Student: The target is a HEAT repeat domain-containing protein from Providencia: MDKVIVGMLTKLTFRVNDEIKIAAISALGDFKATIEYNDAIIRIIDLCQDPNKEVAVSAINTLSKLSIYFLHSSLPKH

The starting nanobody is: QVQLQESGGGLVQAGGSLRLSCTASGRTSILNVMGWFRQAPGKEREFVATVALDDGRTDYADSVKGRFTISRDNAKNTVYLQMNSLKPEDTAVYYCAASVILMRRGEEYYAYWGQGTQVTVSS

In silico complex, binder last:
Amino acid sequence: MDKVIVGMLTKLTFRVNDEIKIAAISALGDFKATIEYNDAIIRIIDLCQDPNKEVAVSAINTLSKLSIYFLHSSLPKH
Amino acid sequence: QVQLQESGGGLVQAGGSLRLSCTASGRTSILNVMGWFRQAPGKEREFVATVALDDGRTDYADSVKGRFTISRDNAKNTVYLQMNSLKPEDTAVYYCAASVILMRRGEEYYAYWGQGTQVTVSS
Repeated sequence: MDKVIVGMLTKLTFRVNDEIKIAAISALGDFKATIEYNDAIIRIIDLCQDPNKEVAVSAINTLSKLSIYFLHSSLPKH
Repeated sequence: QVQLQESGGGLVQAGGSLRLSCTASGRTSILNVMGWFRQAPGKEREFVATVALDDGRTDYADSVKGRFTISRDNAKNTVYLQMNSLKPEDTAVYYCAASVILMRRGEEYYAYWGQGTQVTVSS
């Protein structure tokens, strides 16, 4: 699962409330399927530049967690 | 924000060749994959070819394998589609596409799109 959950979490990152944003960002990072969706990854990258430092740090940490699942694009060709 | 600009389309006789180019501008450092789709009149847009920007791995639709070659020039943020042995059925609008995720064939996996360039192969 998937598309519905990742889509919902991504949508929650657009809410005005920063606590909701942070919760959604963190949840995306705990869900391997997140790496299958451009919208989710692009949104997390954008949030790394969020004016609220806590949101930005959460996004950076979440990208770090997800990066291990990107091995196909970075590592397997060794 | 990423913008894609295609060039190189045109009219060519069957058996001929064309080379398409697509240059990415803007926030290009986030891109993992670039490639080409095409749409013939009255048909759905279909996968043609992609290249991984990190290591140059490629993927081709069966219908173009052996005739089309995709390549990249990362210094220019550009990918090329060399189209040889063109057939009338290759006639379509060719779209450049880009993605930040892993290489996939479905158009739903591509976040950025060019405006398209027309390729017409006459018999």

Tutor: All structures and outcomes here are computed predictions about the interface, not measurements.

Student: Numbering each chain sequentially, what do the binder mutations L102D and Y112L do to binding?

Tutor: They reduce predicted binding. Both lie in CDR3, but neither design docks convincingly, so contacts cannot explain the drop. The starting design remains the baseline.

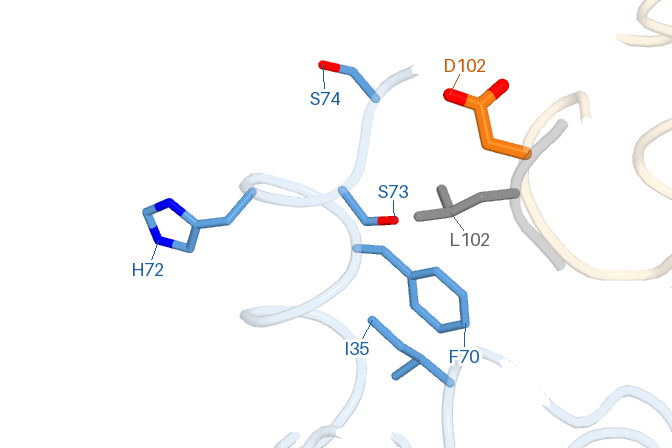
L102D near target Ile35 and Phe70, with old side chains gray, new ones orange and target residues blue. Here and below, any dashes link polar atoms that lie close in one sampled model; the description keeps to bonds found in a majority of the models.

Student: Would it bind better or worse after S99H and A111L?

Tutor: Worse, the prediction says. Both CDR3 side chains grow, but the binder's placement stays uncertain, and so does the reason.

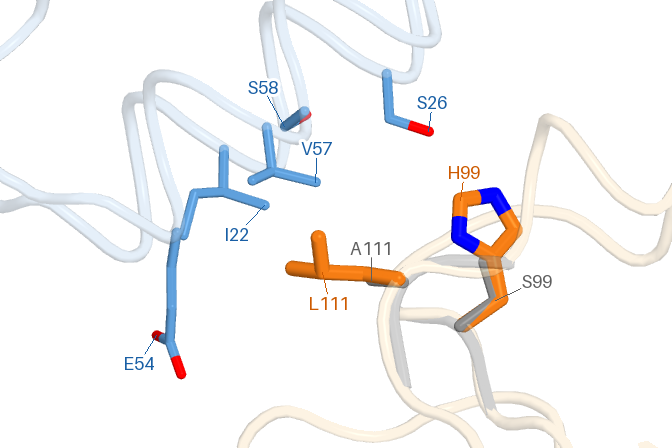
S99H and A111L near target Ile22 and Glu54, with the old binder overlaid on the new pose.

Student: Is Y109D with Y112F favourable?

Tutor: No, it is predicted to be unfavourable. One CDR3 tyrosine becomes an acid and another loses its hydroxyl, again with no reliable interface to interpret.

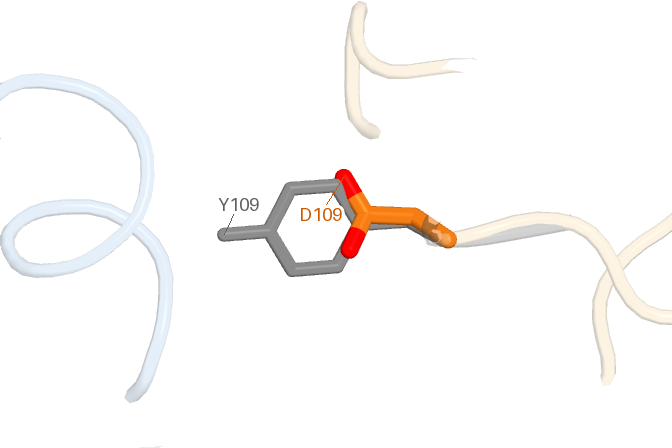
Y109D, with the old binder overlaid on the new pose and no target residue close enough to draw.

Student: Does the D54S, L102G mutant gain or lose affinity?

Tutor: It gains predicted affinity and becomes the baseline. A credible pose emerges, although Ser54 in CDR2 only grazes target Lys77 and Gly102 makes no lasting contact. Glycine's flexibility may let CDR3 settle, but either mutation could be responsible.

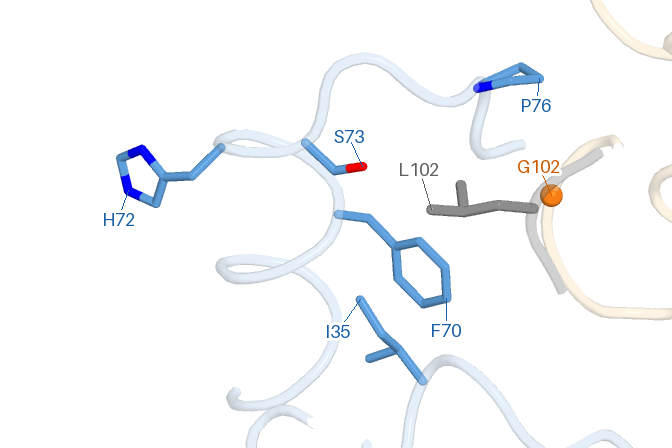
L102G near target Ile35, Phe70 and Ser73.

Student: I need something at least as good as that baseline. Does S99H with G102V qualify?

Tutor: No, it is predicted to fall far short. Binder Ser99 hydrogen-bonds to target Asn38 in the baseline, while the mutant has no dependable pose. Histidine may not fit there, or valine may restrict the loop.

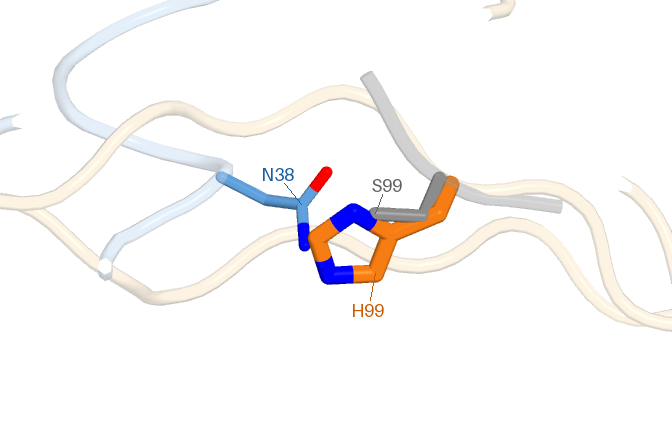
S99H near target Asn38, overlaid on the baseline pose.

Student: True or false: the L31F, A52V mutant binds less tightly than the baseline.

Tutor: True, far less tightly in the prediction, with no clear docking. Neither Leu31 in CDR1 nor Ala52 in CDR2 steadily touches the target beforehand, so lost contacts at those positions don't explain it.

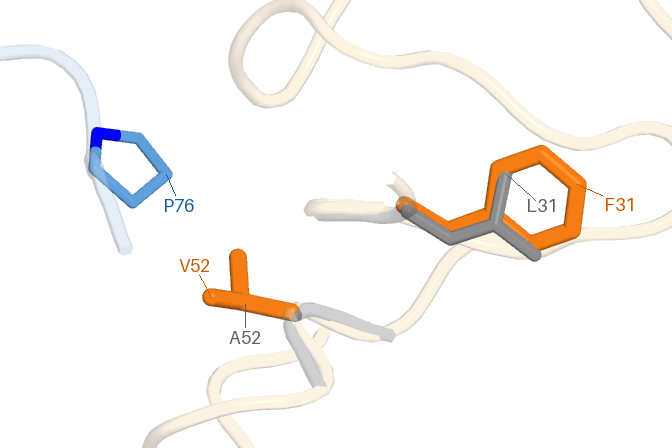
L31F and A52V near target Pro76, overlaid on the baseline pose.

Student: Summarise the effect of I101F with G102L.

Tutor: Greatly reduced binding is predicted. Binder Ile101 rests against target Glu36 and Asn38 in the baseline, but the mutant's placement is unreliable. Restoring leucine at 102 may undo a benefit of glycine, though phenylalanine could also be responsible.

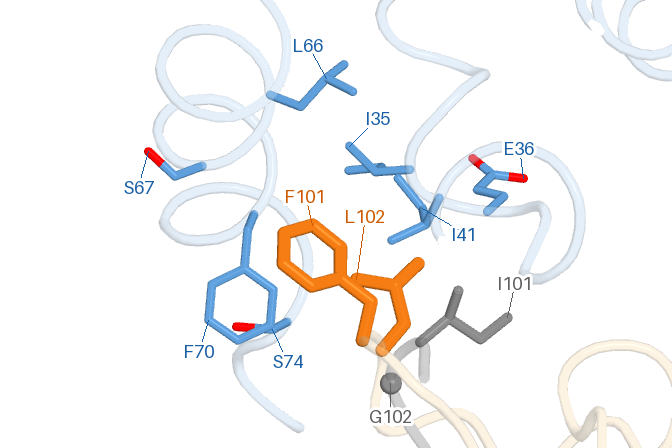
I101F and G102L near target Ile35, Glu36 and Phe70.

Student: Better or worse after A52F and Y110F?

Tutor: Much worse, as modelled, and the pose becomes uncertain. Binder Ala52 has no stable partner and Tyr110 only brushes target Asn38, which explains little. Both larger residues tried at 52 might crowd CDR2, but neither comes alone.

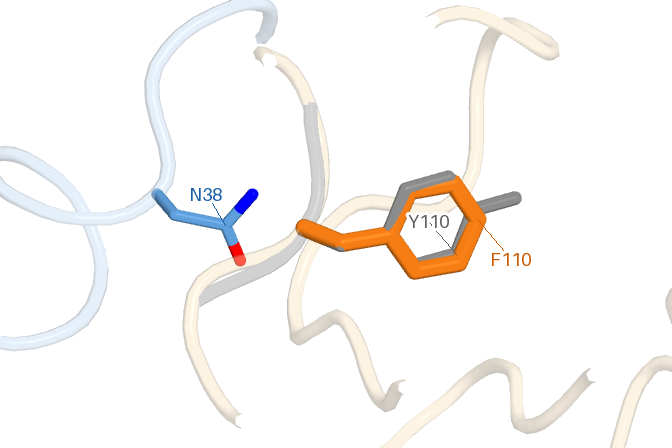
Y110F near target Asn38, overlaid on the baseline pose.

Student: Is L31E with R104V a favourable change?

Tutor: No, it is computed to be highly unfavourable, leaving no convincing pose. Valine cannot replace the salt bridge from binder Arg104 to target Glu36. That is a plausible cause, though the new acid at the non-contacting position 31 may matter too.

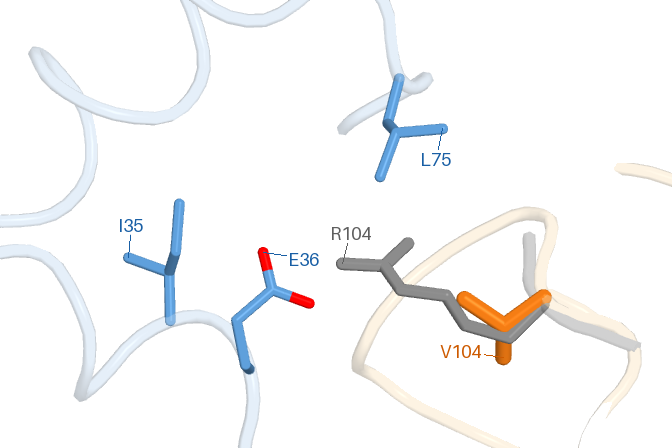
R104V near target Ile35 and Glu36, overlaid on the baseline pose.

Student: Does R27K with I30R gain or lose affinity?

Tutor: It loses much of its predicted affinity, along with any clear placement. In the baseline's CDR1, Arg27 pairs with target Asp46 and Ile30 lies against target Ile45. Lysine keeps the charge, so I suspect the arginine placed against a hydrophobic surface.

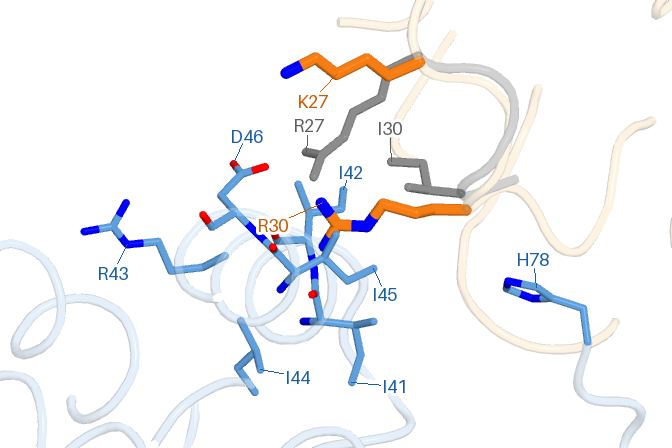
R27K and I30R near target Ile42, Ile45 and Asp46, overlaid on the baseline pose.

Student: Does R57K with V100F at least match the baseline?

Tutor: No, it is expected to fall well below, without a trustworthy pose. Arg57 in CDR2 hardly reaches target Pro76. Binder Val100, however, nestles against target Asn38, Ile41 and Ile42, with a backbone hydrogen bond to Asn38. Phenylalanine may be too large there.

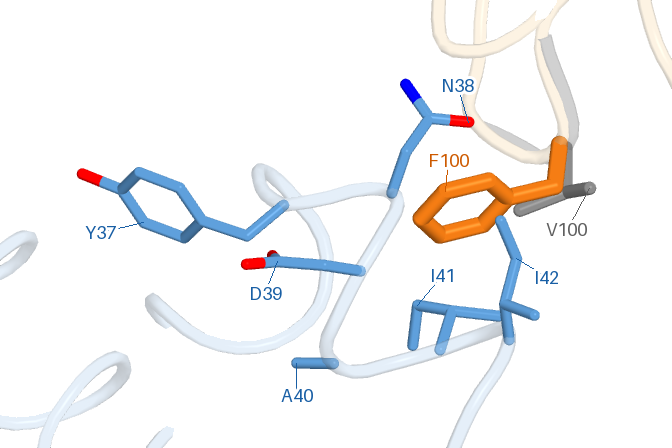
V100F near target Asn38, Ile41 and Ile42, overlaid on the baseline pose.

Student: True or false: S99K with I101W weakens binding.

Tutor: False; predicted binding is far tighter, making this the baseline. The pose shifts. Binder position 99 trades its hydrogen bond to target Asn38 for a salt bridge with Glu36, which binder Arg104 gives up. Position 101 leaves target Glu36 and Asn38, and the tryptophan lies against Ile35, Ile41, Leu63, Leu66, Ser67 and Phe70. Its broad ring probably suits this largely hydrophobic patch, though the mutations share the credit.

Elsewhere, binder Ile30 gains target Ile42 as Tyr112 slips off it, and binder Val33 and Arg57 reach target Phe70.

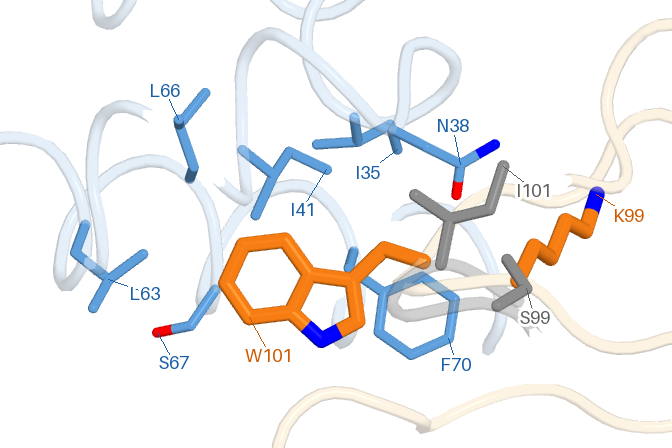
S99K and I101W near target Ile35, Ile41, Leu66 and Phe70.

Student: What is the consequence of I30T with Y112R?

Tutor: Sharply reduced binding is predicted, and the docking becomes doubtful. Binder Ile30 sits against target Ile42 and Ile45, while Tyr112 only skims Ile42. Smaller, polar threonine probably covers those isoleucines poorly, but the added charge could also hurt.

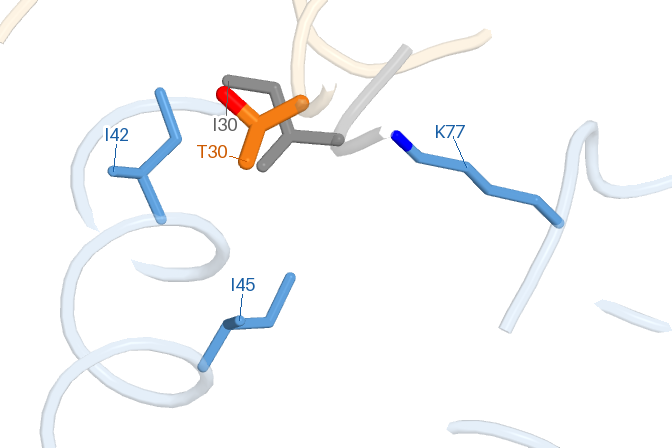
I30T near target Ile42, Ile45 and Lys77.

Student: Better or worse with N32I and Y109N?

Tutor: Far worse in the prediction, with no settled pose. Asn32 in CDR1 scarcely meets target Phe70. Binder Tyr109 leans on target Glu36 and Tyr37 and hydrogen-bonds through its backbone to Asn38, so losing its ring seems the likelier cause.

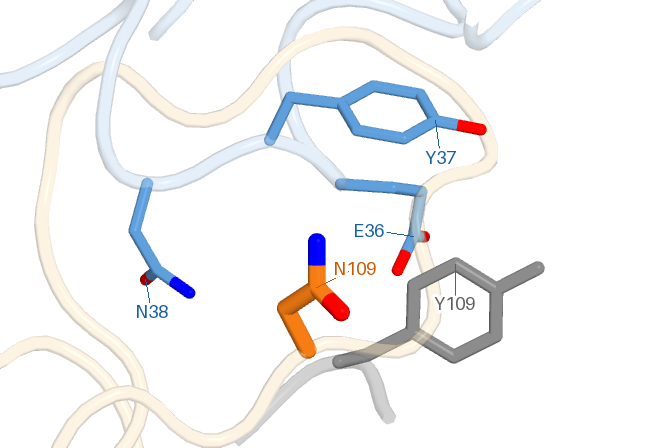
Y109N near target Glu36, Tyr37 and Asn38, overlaid on the baseline pose.

Student: Is S54P with D55G favourable?

Tutor: Yes, it is predicted to be favourable and becomes the baseline. Binder Ser54 and Asp55 only brush target Phe70 and Leu71, respectively. Now Pro54 presses against both, and the backbones of binder Gly55, Gly56 and Arg57 hydrogen-bond to target Ser74. Rigid proline beside flexible glycine may shape the CDR2 turn to fit this helix end. Binder Asn32 also closes on target Phe70, while Arg57 and Met103 let go of it.

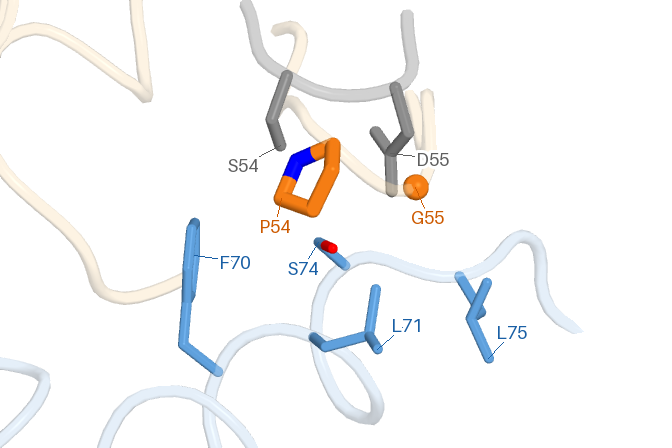
S54P and D55G near target Phe70, Leu71 and Ser74.

Student: Does the W101Y, Y110F mutant gain or lose affinity?

Tutor: It suffers a large predicted loss. Binder Tyr101 keeps most of tryptophan's contacts and adds a hydrogen bond to target Ser67, but no longer reaches Leu63. CDR2's backbone bonds to target Ser74 also disappear. The smaller ring may seat the binder less well, although Y110F, still just grazing target Asn38, cannot be excluded.

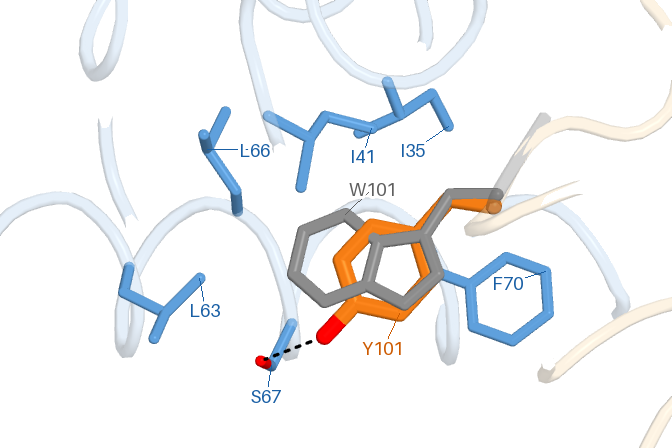
W101Y near target Leu63, Ser67 and Phe70.

Student: Does R27Y with M103L measure up to the baseline?

Tutor: Yes, it roughly matches it in the prediction, so the baseline stays. Binder Tyr27 gives up the salt bridge to target Asp46 and only grazes Ile45. Leu103 keeps methionine's backbone bond to target Glu36 and contact with Ser73, and adds Phe70. Binder Asn32 and Pro54 lose Phe70, while Tyr112 replaces Tyr109 in hydrogen-bonding to target Asn38. Gains and losses may cancel.

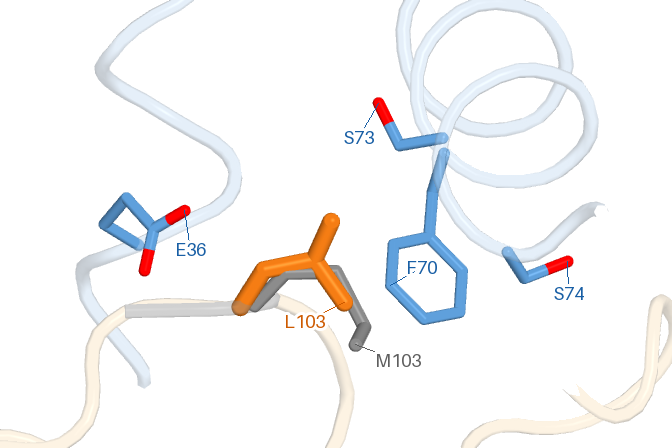
M103L near target Glu36, Phe70 and Ser73.

Student: Which design is best overall?

Tutor: The one carrying D54P, D55G, S99K, I101W and L102G. It is predicted to bind far better than the start, with moderate confidence in its interface: QVQLQESGGGLVQAGGSLRLSCTASGRTSILNVMGWFRQAPGKEREFVATVALPGGRTDYADSVKGRFTISRDNAKNTVYLQMNSLKPEDTAVYYCAAKVWGMRRGEEYYAYWGQGTQVTVSS

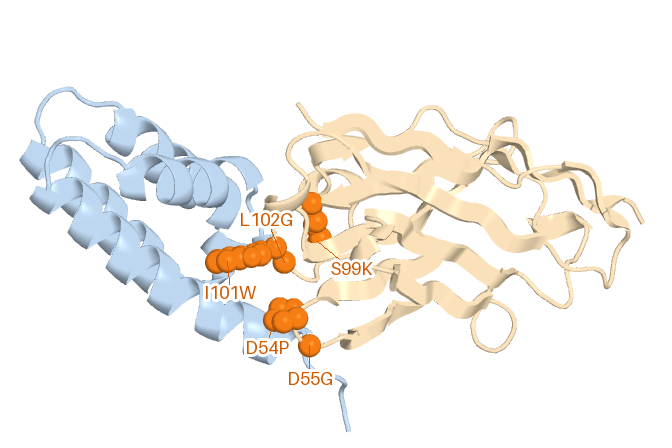
The final complex, with the target pale blue, the binder pale orange and side chains differing from the start as orange spheres.

Student: What does this target want from a binder?

Tutor: The predictions favour hydrophobic coverage with polar anchors, though paired mutations leave individual contributions uncertain. In CDR3, they favour tryptophan at 101 for the patch around target Ile35, Leu63 and Phe70, compact Val100 beside Ile41 and Ile42, and Gly102, whose backbone bonds to Ile35. Binder Lys99 supplies a positive charge for target Glu36, Arg104 another for Asp2, and Tyr109 a ring against Tyr37.

In CDR2, they favour Pro54 against target Phe70 and Leu71, followed by Gly55 and a backbone that meets Ser74. In CDR1, they favour hydrophobic Ile30 against target Ile42, whereas Arg27's salt bridge looks negotiable.

They argue against polar or charged residues at binder position 30, bulk at 52 or 100, a side chain at 102, and smaller residues at 101, 104 or 109.